Designing an antibody Fv against a PadR C-terminal domain-containing protein

The target is a bacterial transcription regulator PadR C-terminal domain-containing protein: MALSWQARPGIFQQQLERRRTFLQTELHREKETLRSILEEVGHAHHEAVWMVSLMIEQFRVELRWLGTLKRELPLRATARHPNYAPGQCL

The starting Fv, numbered sequentially along each chain, is: VH: EVQLQQSGGELAKPGASVKMSCKSSGYGFSDRIMHWAKQAAGAGLEWIGYILPIVSLTAYNAAFKGKATLAADKSSSTAYMAAAALTSEDSAVYYCARQDIQRVEYWGQGTTLTVSS VL: DVLMTQAPLTLPVSLGDQASISCRSSQAILNSNGITFLEWYLQKPGQSPALLIYKVSNRASGVPDRFSGSGSGTDFTLKISRVEAEDLGVYYCFQMHGTPYTFGGGTKLEIK

Modelled complex:
Amino acid sequence: MALSWQARPGIFQQQLERRRTFLQTELHREKETLRSILEEVGHAHHEAVWMVSLMIEQFRVELRWLGTLKRELPLRATARHPNYAPGQCL
Amino acid sequence: EVQLQQSGGELAKPGASVKMSCKSSGYGFSDRIMHWAKQAAGAGLEWIGYILPIVSLTAYNAAFKGKATLAADKSSSTAYMAAAALTSEDSAVYYCARQDIQRVEYWGQGTTLTVSS
Amino acid sequence: DVLMTQAPLTLPVSLGDQASISCRSSQAILNSNGITFLEWYLQKPGQSPALLIYKVSNRASGVPDRFSGSGSGTDFTLKISRVEAEDLGVYYCFQMHGTPYTFGGGTKLEIK
């Protein structure tokens, strides 16, 4: 039975990577949606363009935060647990 | 009135990179598509791609993917095109053109790029 | 890709003549909203392209009424009812139906 952070090292990293991959896929889809709207409407001054642009910005914000988290968590684990080797567990 | 002012002509050697600019005066830069086109000497117009500045959404002609990179700076109302790994075939006049509601109406004066060995 | 084929490549005229320039697309360019994003430009010697016609038949602001556009599907035409010296240059059609957007090869309007 694994009841400690040492018994499951990388499950949290796997969850972060799954979320990141999902968001990248959704961002790609929304960009393609925006391109399709621009081709259909023929200009960018339209409510649908603004709504999809908001979604794109929201995905970008979360992706930037996940990038920060991926960089910072190993450093925090090392700093809080002096004998803890980097990358073993978040 | 919208005016597009492009950067000055460029002389480059093969293998170099260049970045040219297109400054838009007036309003509406962020939510208007900016197109880029190439015209080699004595040739017709070739569409490179566009950028929508509000979210930096780009679309490229496949012939220019990996060659051209489009960018925009909303705070200065300026669009940019960078071209890398230059060859003599990249020698051309490059235009920016701004789309206004369902038509591409405003054109820059062009930037001449000369790539010489 | 949508190919745009212009004819003729060179069109010699006398001043006052009617001129007609053809643009044919390799596939129909009608958007699902019923709009055809087809434009015509004139590029005078040493100048940037200037918009003449948008959405097949609409004249841009300041374009004289001697210019007219027509067509549908794959076949489009620009007509000049009476050619003036200021009309000389290269004419391009341009489609924004789907990426990559494409120009026609150009038609040079020149004096006989």
């Amino acid at each position: 039975m694994a009841l400690s952070w040492q018994a499951r090292p990388g499950i949290f990293q796997q969850q972060l990577e799954r979320r990141r991959t999902f968001l990248q896929t959704e961002l790609h889809r929304e960009k393609e949606t925006l391109r399709s709207i621009l081709e259909e409407v023929g200009h960018a001054h339209h409510e649908a363009v603004w709504m999809v642009s908001l979604m794109i910005e929201q995905f970008r914000v979360e992706l930037r935060w996940l990038g920060t988290l991926k960089r910072e968590l190993p450093l925090r684990a090392t700093a809080r647990h002096p004998n803890y080797a980097p990358g073993q567990c978040l | 009135e919208v005016q597009l002012q492009q950067s000055g002509g460029e002389l480059a050697k093969p293998g170099a990179s260049v970045k040219m600019s297109c400054k838009s005066s007036g309003y509406g830069f962020s939510d208007r598509i900016m197109h880029w086109a190439k015209q080699a000497a004595g040739a017709g117009l070739e569409w490179i791609g566009y950028i929508l500045p509000i979210v930096s959404l780009t679309a490229y002609n496949a012939a220019f993917k990996g060659k051209a990179t489009l960018a925009a700076d909303k705070s200065s109302s300026t669009a940019y095109m960078a071209a890398a790994a230059l060859t003599s075939e990249d020698s051309a006049v490059y235009y920016c053109a701004r789309q206004d509601i369902q038509r591409v109406e405003y054109w820059g004066q062009g930037t001449t790029l000369t790539v010489s060995s | 890709d949508v190919l745009m084929t212009q004819a003729p490549l060179t069109l010699p005229v006398s001043l006052g003549d009617q001129a007609s320039i053809s643009c044919r697309s390799s596939q129909a360019i009608l958007n699902s909203n019923g709009i055809t994003f087809l434009e015509w430009y004139l590029q005078k010697p040493g100048q940037s392209p200037a918009l003449l016609i948008y959405k097949v038949s609409n004249r841009a602001s300041g374009v004289p009424d001697r210019f007219s556009g027509s067509g549908s599907g794959t076949d489009f035409t620009l007509k000049i009812s009476r050619v003036e010296a200021e009309d000389l240059g290269v004419y391009y059609c341009f489609q924004m139906h789907g990426t990559p957007y494409t120009f026609g090869g150009g038609t040079k309007l020149e004096i006989k």

All structures and binding outcomes here are computed predictions, with no affinity measurement behind them.

Mutant 1. The edits are heavy-chain L57W and I101M, and predicted binding is much weaker than for the starting design. Leu57, in CDR-H2, lies against the target's helical Lys31, Leu34 and Arg35, while Ile101, in CDR-H3, meets target loop residues His43 and His45. The mutant cannot be placed reliably. Tryptophan may be too bulky against the helix, but either edit could be responsible. The starting design remains the incumbent.

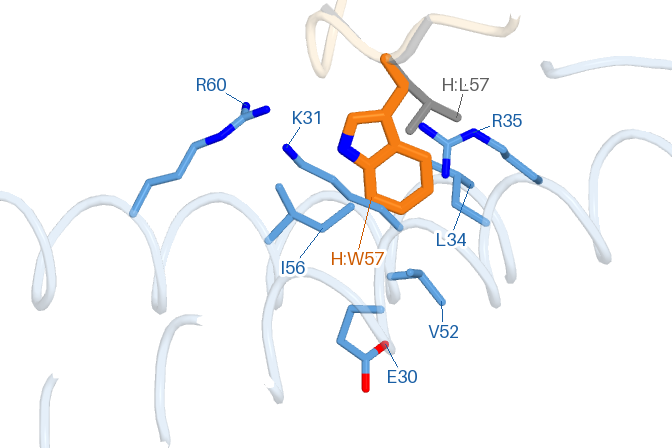
Heavy-chain L57W is laid onto the earlier design's pose near target Lys31, Leu34 and Arg35, with the old side chain gray, the new one orange and target residues blue. The close-ups each come from a single predicted structure, whose polar contacts are dashed; the text counts only contacts that most of the models share.

Mutant 2. Heavy-chain I101G, made alone, is predicted to boost binding. Glycine gives up the contacts with target His43 and His45. Heavy-chain Val55 also loses target Ile56, and light-chain Thr99 loses its side-chain hydrogen bond to target Glu39. These losses do not explain the gain, though a branched hydrophobic side chain may suit the histidine-bearing loop poorly. This mutant becomes the incumbent.

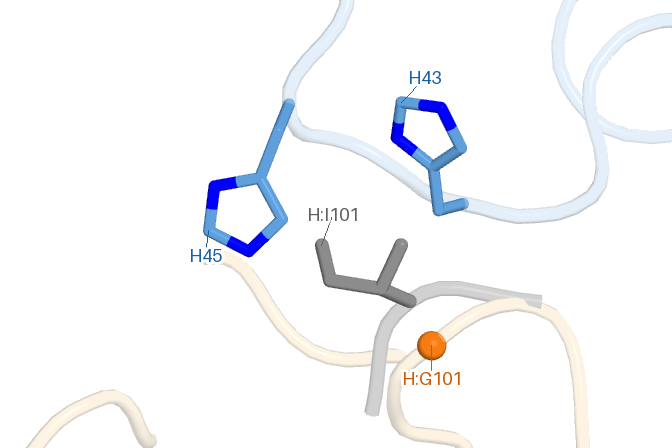
Heavy-chain I101G is shown beside target His43 and His45.

Mutant 3. With heavy-chain L57F and light-chain T99S, predicted binding is sharply reduced. Phe57 keeps the leucine's contacts and adds target Leu38, while Ser99, in CDR-L3, preserves the backbone hydrogen bond to target Glu39. Heavy-chain Asp31 gains a backbone hydrogen bond to target His45, and heavy-chain Thr58 loses one to target Arg35. So modest an exchange hardly accounts for the drop. Neither edit is kept.

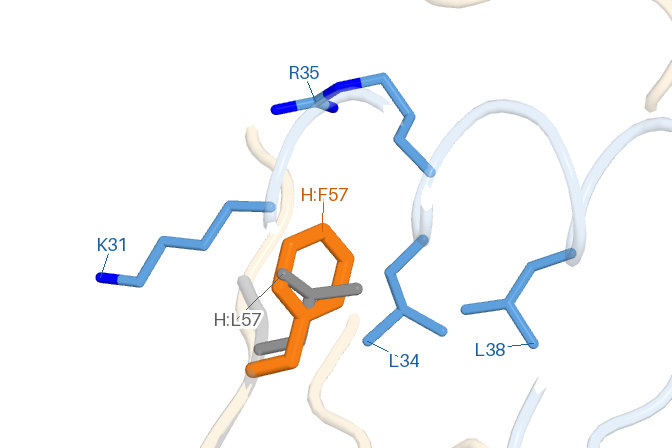
Heavy-chain L57F is shown with target Lys31, Leu34, Arg35 and Leu38.

Mutant 4. Heavy-chain Y50N and L57F join light-chain S32P, and predicted binding is far weaker. In the incumbent, Tyr50 covers target Leu38, Leu57 rests on the same helix, and Ser32, in CDR-L1, hydrogen-bonds to target Glu40. No dependable complex emerges for the mutant. Asparagine offers little hydrophobic surface, and proline removes a hydroxyl while constraining the loop, so either might contribute. The incumbent stands.

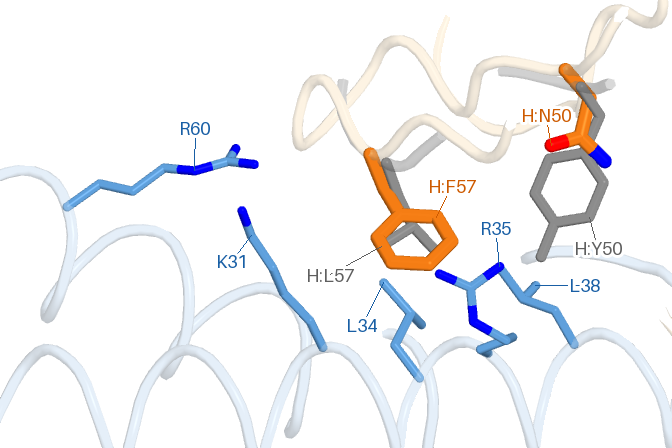
Heavy-chain L57F and Y50N are shown near target Lys31, Leu34, Arg35 and Leu38.

Mutant 5. Three heavy-chain edits, D31W, V55I and L57F, give stronger predicted binding. In CDR-H1, position 31 trades a hydrogen bond with target His45 for contact with target Trp50. Ile55 retains the valine's contacts with target Ser53, Glu57 and Arg60 and also reaches Ile56. Phe57 again adds target Leu38, and light-chain Thr99 now engages target Arg35 in place of heavy-chain Thr58. Broader nonpolar coverage of the helices plausibly helps, although Phe57's earlier showings suggest that context matters. All three edits carry forward.

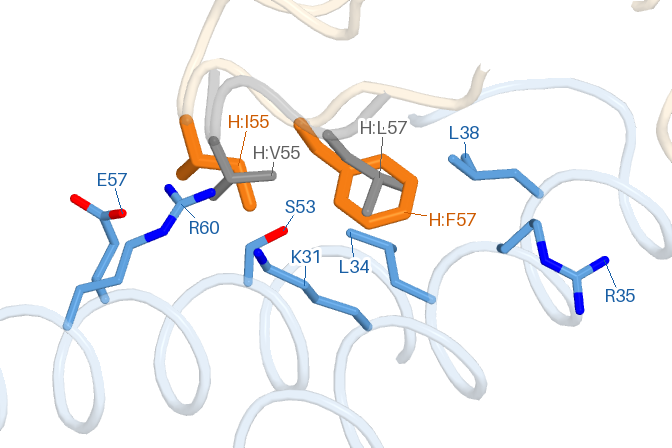
Heavy-chain L57F and V55I are shown with target Leu34, Leu38, Ser53, Glu57 and Arg60.

Mutant 6. Heavy-chain W31F and I55E, with light-chain N33F and Y101W, are predicted to diminish binding greatly. The incumbent uses Trp31 against target Trp50, Ile55 against the same helix, Asn33 to hydrogen-bond with target Glu40, and Tyr101 against target Glu39. The mutant's placement is too uncertain to interpret. Glu55 would bring negative charge near target Glu57, and Phe33 has no side-chain donor, but these are only possible causes. The edits are discarded.

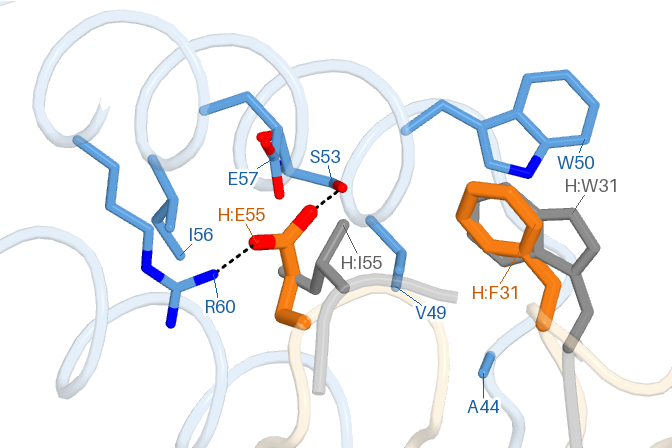
Heavy-chain I55E and W31F are shown near target Trp50, Ser53, Ile56 and Glu57.

Mutant 7. Heavy-chain I33L and Q99N accompany light-chain H97Y and G98R, and predicted binding is improved. Leu33 only grazes target Leu38, which isoleucine met more fully, and Asn99 keeps the glutamine's hydrogen bond to the target Gly42 backbone. Tyr97, like histidine, stays at the fringe of target Glu39. The clearest change is Arg98, which forms salt bridges with target Glu39 and Glu40 where glycine offered almost nothing. Light-chain Asn31 and Ser32 also gain bonds to Glu40 as Asn33 loosens. Charge pairing is a likely contributor, though not isolated. This is the new incumbent.

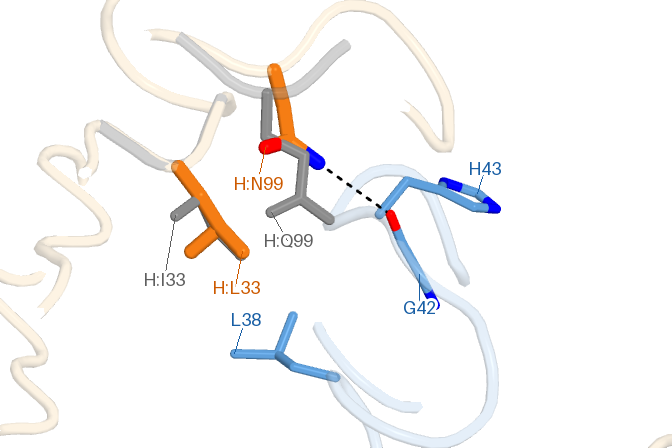
Heavy-chain Q99N and I33L are shown with target Leu38, Gly42 and His43.

Mutant 8. Heavy-chain I55V and light-chain R98G restore two starting residues, and predicted binding is much reduced. Valine falls short of target Ile56, glycine forfeits the salt bridges, and light-chain Asn31 and Tyr101 lose their close fit against the target glutamates. At least one of Ile55 and Arg98 appears important, and the incumbent keeps both.

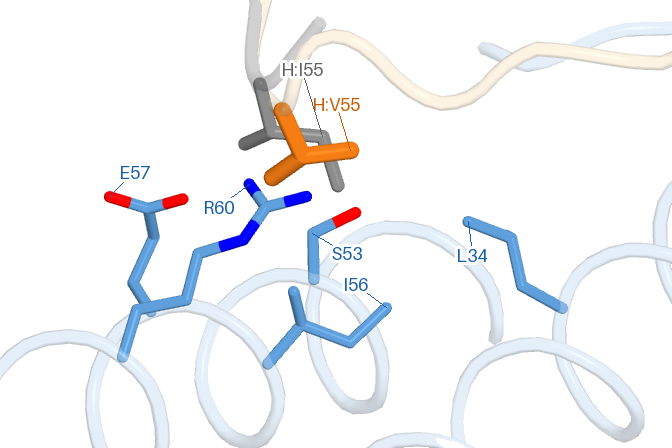
Heavy-chain I55V is shown with target Ser53, Ile56, Glu57 and Arg60.

Mutant 9. For heavy-chain R32L and L33Y with light-chain Y101N, predicted binding is far weaker. Arg32 and Leu33 only brush target His45 and Leu38, respectively, while Tyr101 lies against target Glu39. The mutant has no trustworthy bound arrangement. Tyrosine at heavy-chain 33 might crowd the interface, or asparagine at light-chain 101 might leave a gap. The incumbent is retained.

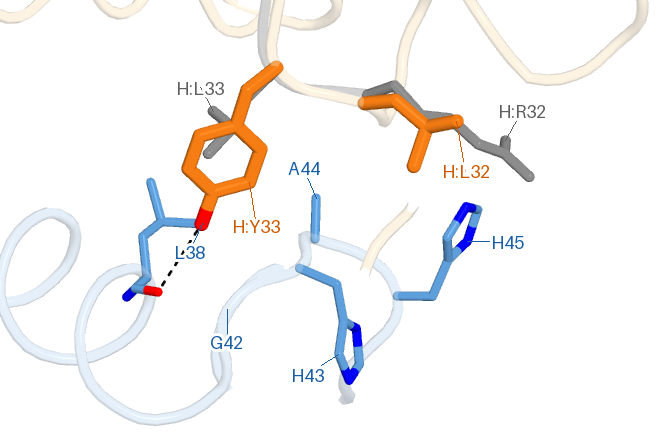
Heavy-chain L33Y and R32L are shown near target Leu38, Ala44 and His45.

Mutant 10. Heavy-chain G101D paired with light-chain M96R is predicted to boost binding. Asp101, like glycine, stays peripheral to target His43. Met96 scarcely reaches target Glu39, whereas Arg96 hydrogen-bonds to the target Gly42 backbone, a natural role for a long donor side chain. Heavy-chain Trp31 gains a backbone hydrogen bond with target His45 and contact with Ser53, and heavy-chain Leu33 settles against target Leu38. The pair may seat the loops better, and both edits enter the incumbent.

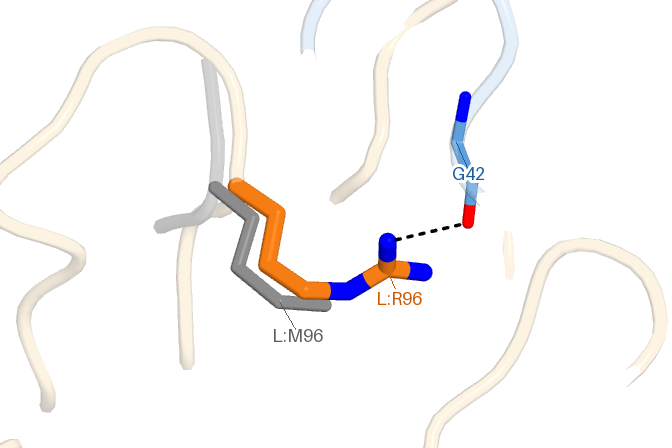
Light-chain M96R is shown beside target Gly42.

Mutant 11. Heavy-chain L52F leaves predicted binding essentially unchanged. The larger CDR-H2 side chain keeps target Ala44 and adds Val49. However, heavy-chain Trp31 loses its bond to target His45 and its contact with Ser53, and heavy-chain Gln102 slips off target His43. The gain and losses may cancel. Leu52 stays.

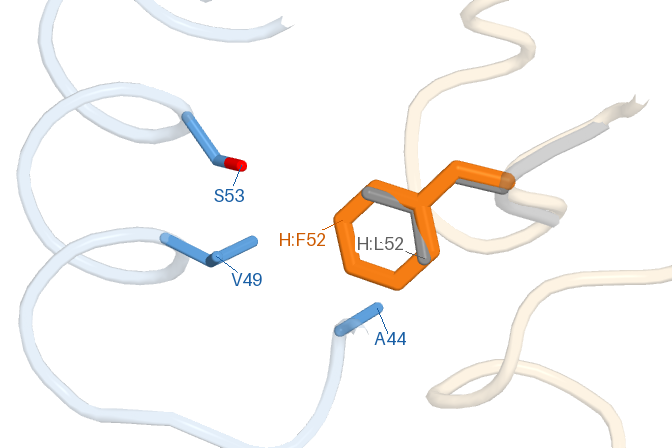
Heavy-chain L52F is shown with target Ala44, Val49 and Ser53.

Mutant 12. Under heavy-chain I55V and light-chain F37G, predicted binding is greatly reduced. Valine again misses target Ile56. Phe37, in CDR-L1, covers target Val41 and Gly42 where the helix turns into a loop, and glycine leaves that surface bare. Heavy-chain Trp31 also loses its bond to target His45. Lost nonpolar contact at either edited site could explain the result, and neither edit is adopted.

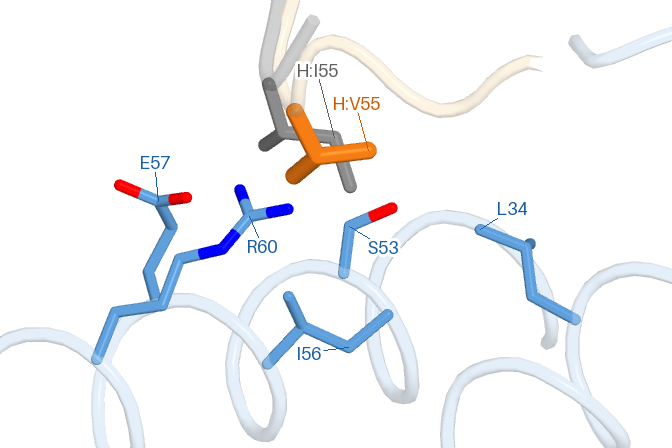
Heavy-chain I55V is shown among target Leu34, Ser53, Ile56 and Glu57.

Mutant 13. The single edit is light-chain T99S, and predicted binding is about the same. Serine loses threonine's contact with target Arg35 and its side-chain hydrogen bond to target Glu39, but keeps the backbone bond. Those side-chain contacts seem dispensable here, so this edit alone is an unlikely explanation for mutant 3, although the background differs. The incumbent keeps Thr99.

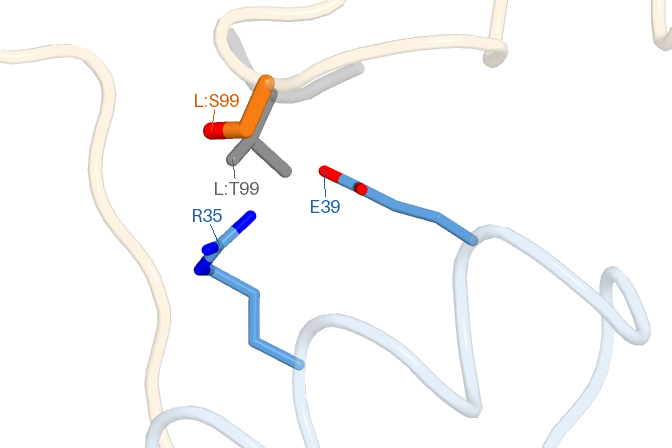
Light-chain T99S is shown with target Arg35 and Glu39.

Mutant 14. Heavy-chain Y50F with light-chain N33D, R98Y and T99N yields much weaker predicted binding. Phe50 still covers target Leu38. Asp33 loses the hydrogen bond to the target Glu40 backbone, Tyr98 loses the salt bridge to target Glu39, and Asn99 gives up threonine's bonds to that residue. Light-chain Tyr97 and Phe37 pick up contacts with the glutamates, apparently without compensating. Removing positive charge and adding negative charge probably suits this acidic patch poorly. The incumbent holds.

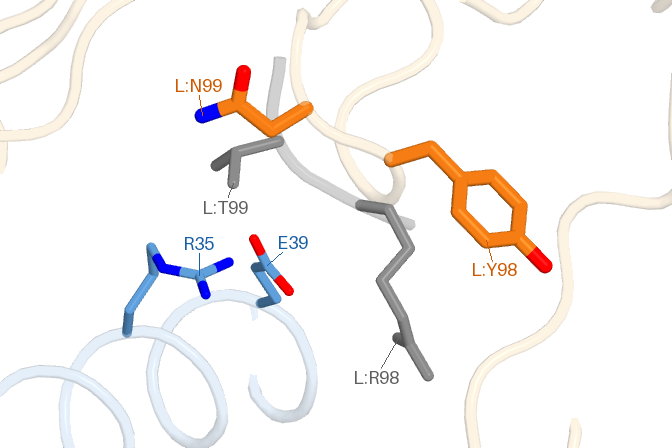
Light-chain T99N and R98Y are shown with target Arg35 and Glu39.

Mutant 15. Heavy-chain R32L and light-chain F37S, R98W and Y101F together are predicted to diminish binding severely. In the incumbent, Arg32 meets target His45, Phe37 covers target Val41 and Gly42, and Arg98 and Tyr101 engage target Glu39. The mutant's position on the target is unresolved. Losing the Phe37 ring and Arg98 charge echoes earlier setbacks, but no single cause can be assigned. None of the edits is kept.

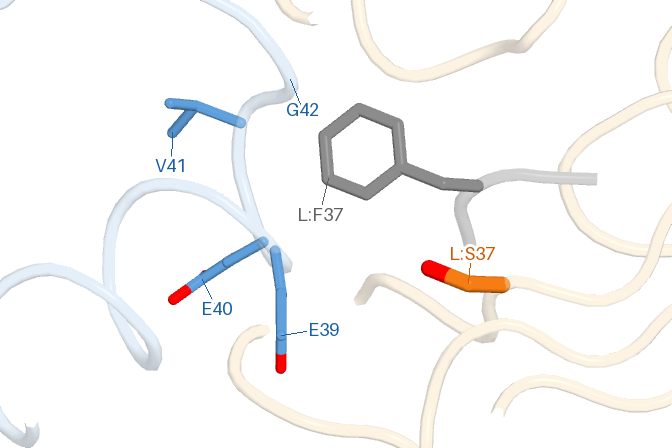
Light-chain F37S is shown near target Glu39, Glu40, Val41 and Gly42.

Mutant 16. With light-chain F37R and Y101K, predicted binding is reduced. Arg37 still lies over target Val41 and Gly42 and adds hydrogen bonds to the Glu40 and Val41 backbone. Lys101 replaces tyrosine's contact with target Glu39 by a salt bridge. Meanwhile heavy-chain Trp31 loses its bond to target His45, and heavy-chain Gln102 leaves His43. The new polar contacts may not repay the cost of burying charges and removing aromatic rings. The incumbent is unchanged.

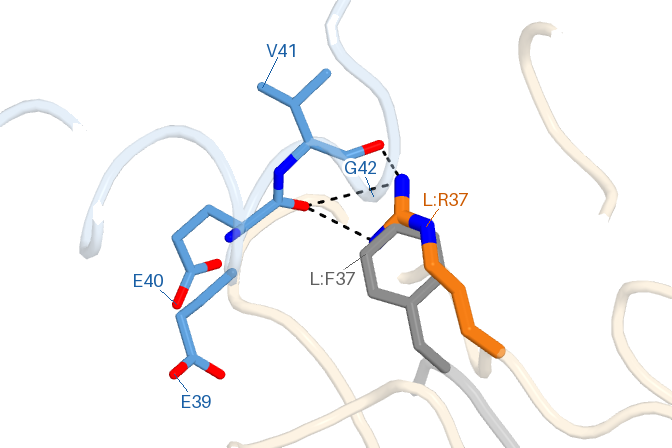
Light-chain F37R is shown with target Glu39, Glu40, Val41 and Gly42.

The best design overall is mutant 10, whose modelled interface is confident and whose predicted binding is far stronger than at the start. It carries heavy-chain D31W, I33L, V55I, L57F, Q99N and I101D, with light-chain M96R, H97Y and G98R.

Its sequence is: VH: EVQLQQSGGELAKPGASVKMSCKSSGYGFSWRLMHWAKQAAGAGLEWIGYILPIISFTAYNAAFKGKATLAADKSSSTAYMAAAALTSEDSAVYYCARNDDQRVEYWGQGTTLTVSS VL: DVLMTQAPLTLPVSLGDQASISCRSSQAILNSNGITFLEWYLQKPGQSPALLIYKVSNRASGVPDRFSGSGSGTDFTLKISRVEAEDLGVYYCFQRYRTPYTFGGGTKLEIK

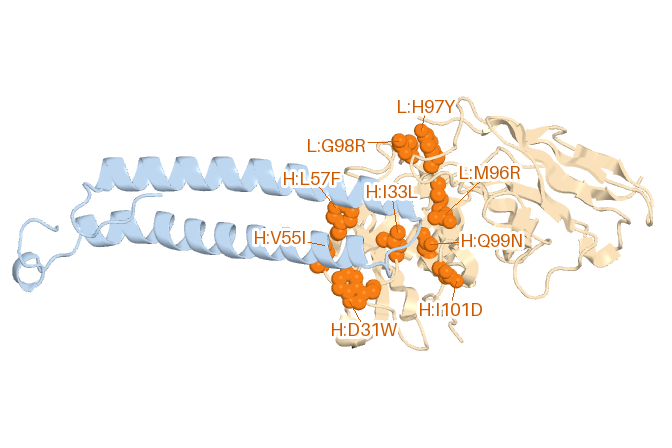
The final complex shows the target in pale blue, the binder in pale orange and side chains that differ from the start as orange spheres.

The predictions favor nonpolar heavy-chain side chains over the target's helices: Trp31 against target Val49, Trp50 and Ser53, Ile55 reaching target Ile56, and Leu33, Tyr50 and Phe57 around target Leu38. At target Glu39 and Glu40, they favor a positive charge at light-chain 98, supported by hydrogen-bonding residues at light-chain 31 to 33 and the backbone of light-chain 99. Around target Val41 and Gly42, they favor the ring of light-chain Phe37, with light-chain Arg96 and heavy-chain Asn99 and Gln102 as donors to the target's backbone. Heavy-chain 52 accepts leucine or phenylalanine, and light-chain 99 threonine or serine.

They argue against isoleucine at heavy-chain 101, where glycine or aspartate features in better designs. They also discourage shortening heavy-chain Ile55, removing the charge of light-chain Arg98, replacing the rings of light-chain Phe37 or Tyr101, and placing acids near the target's glutamates. These latter cautions, like most of the favored residues, rest on combined edits, so they describe promising combinations more securely than individual effects.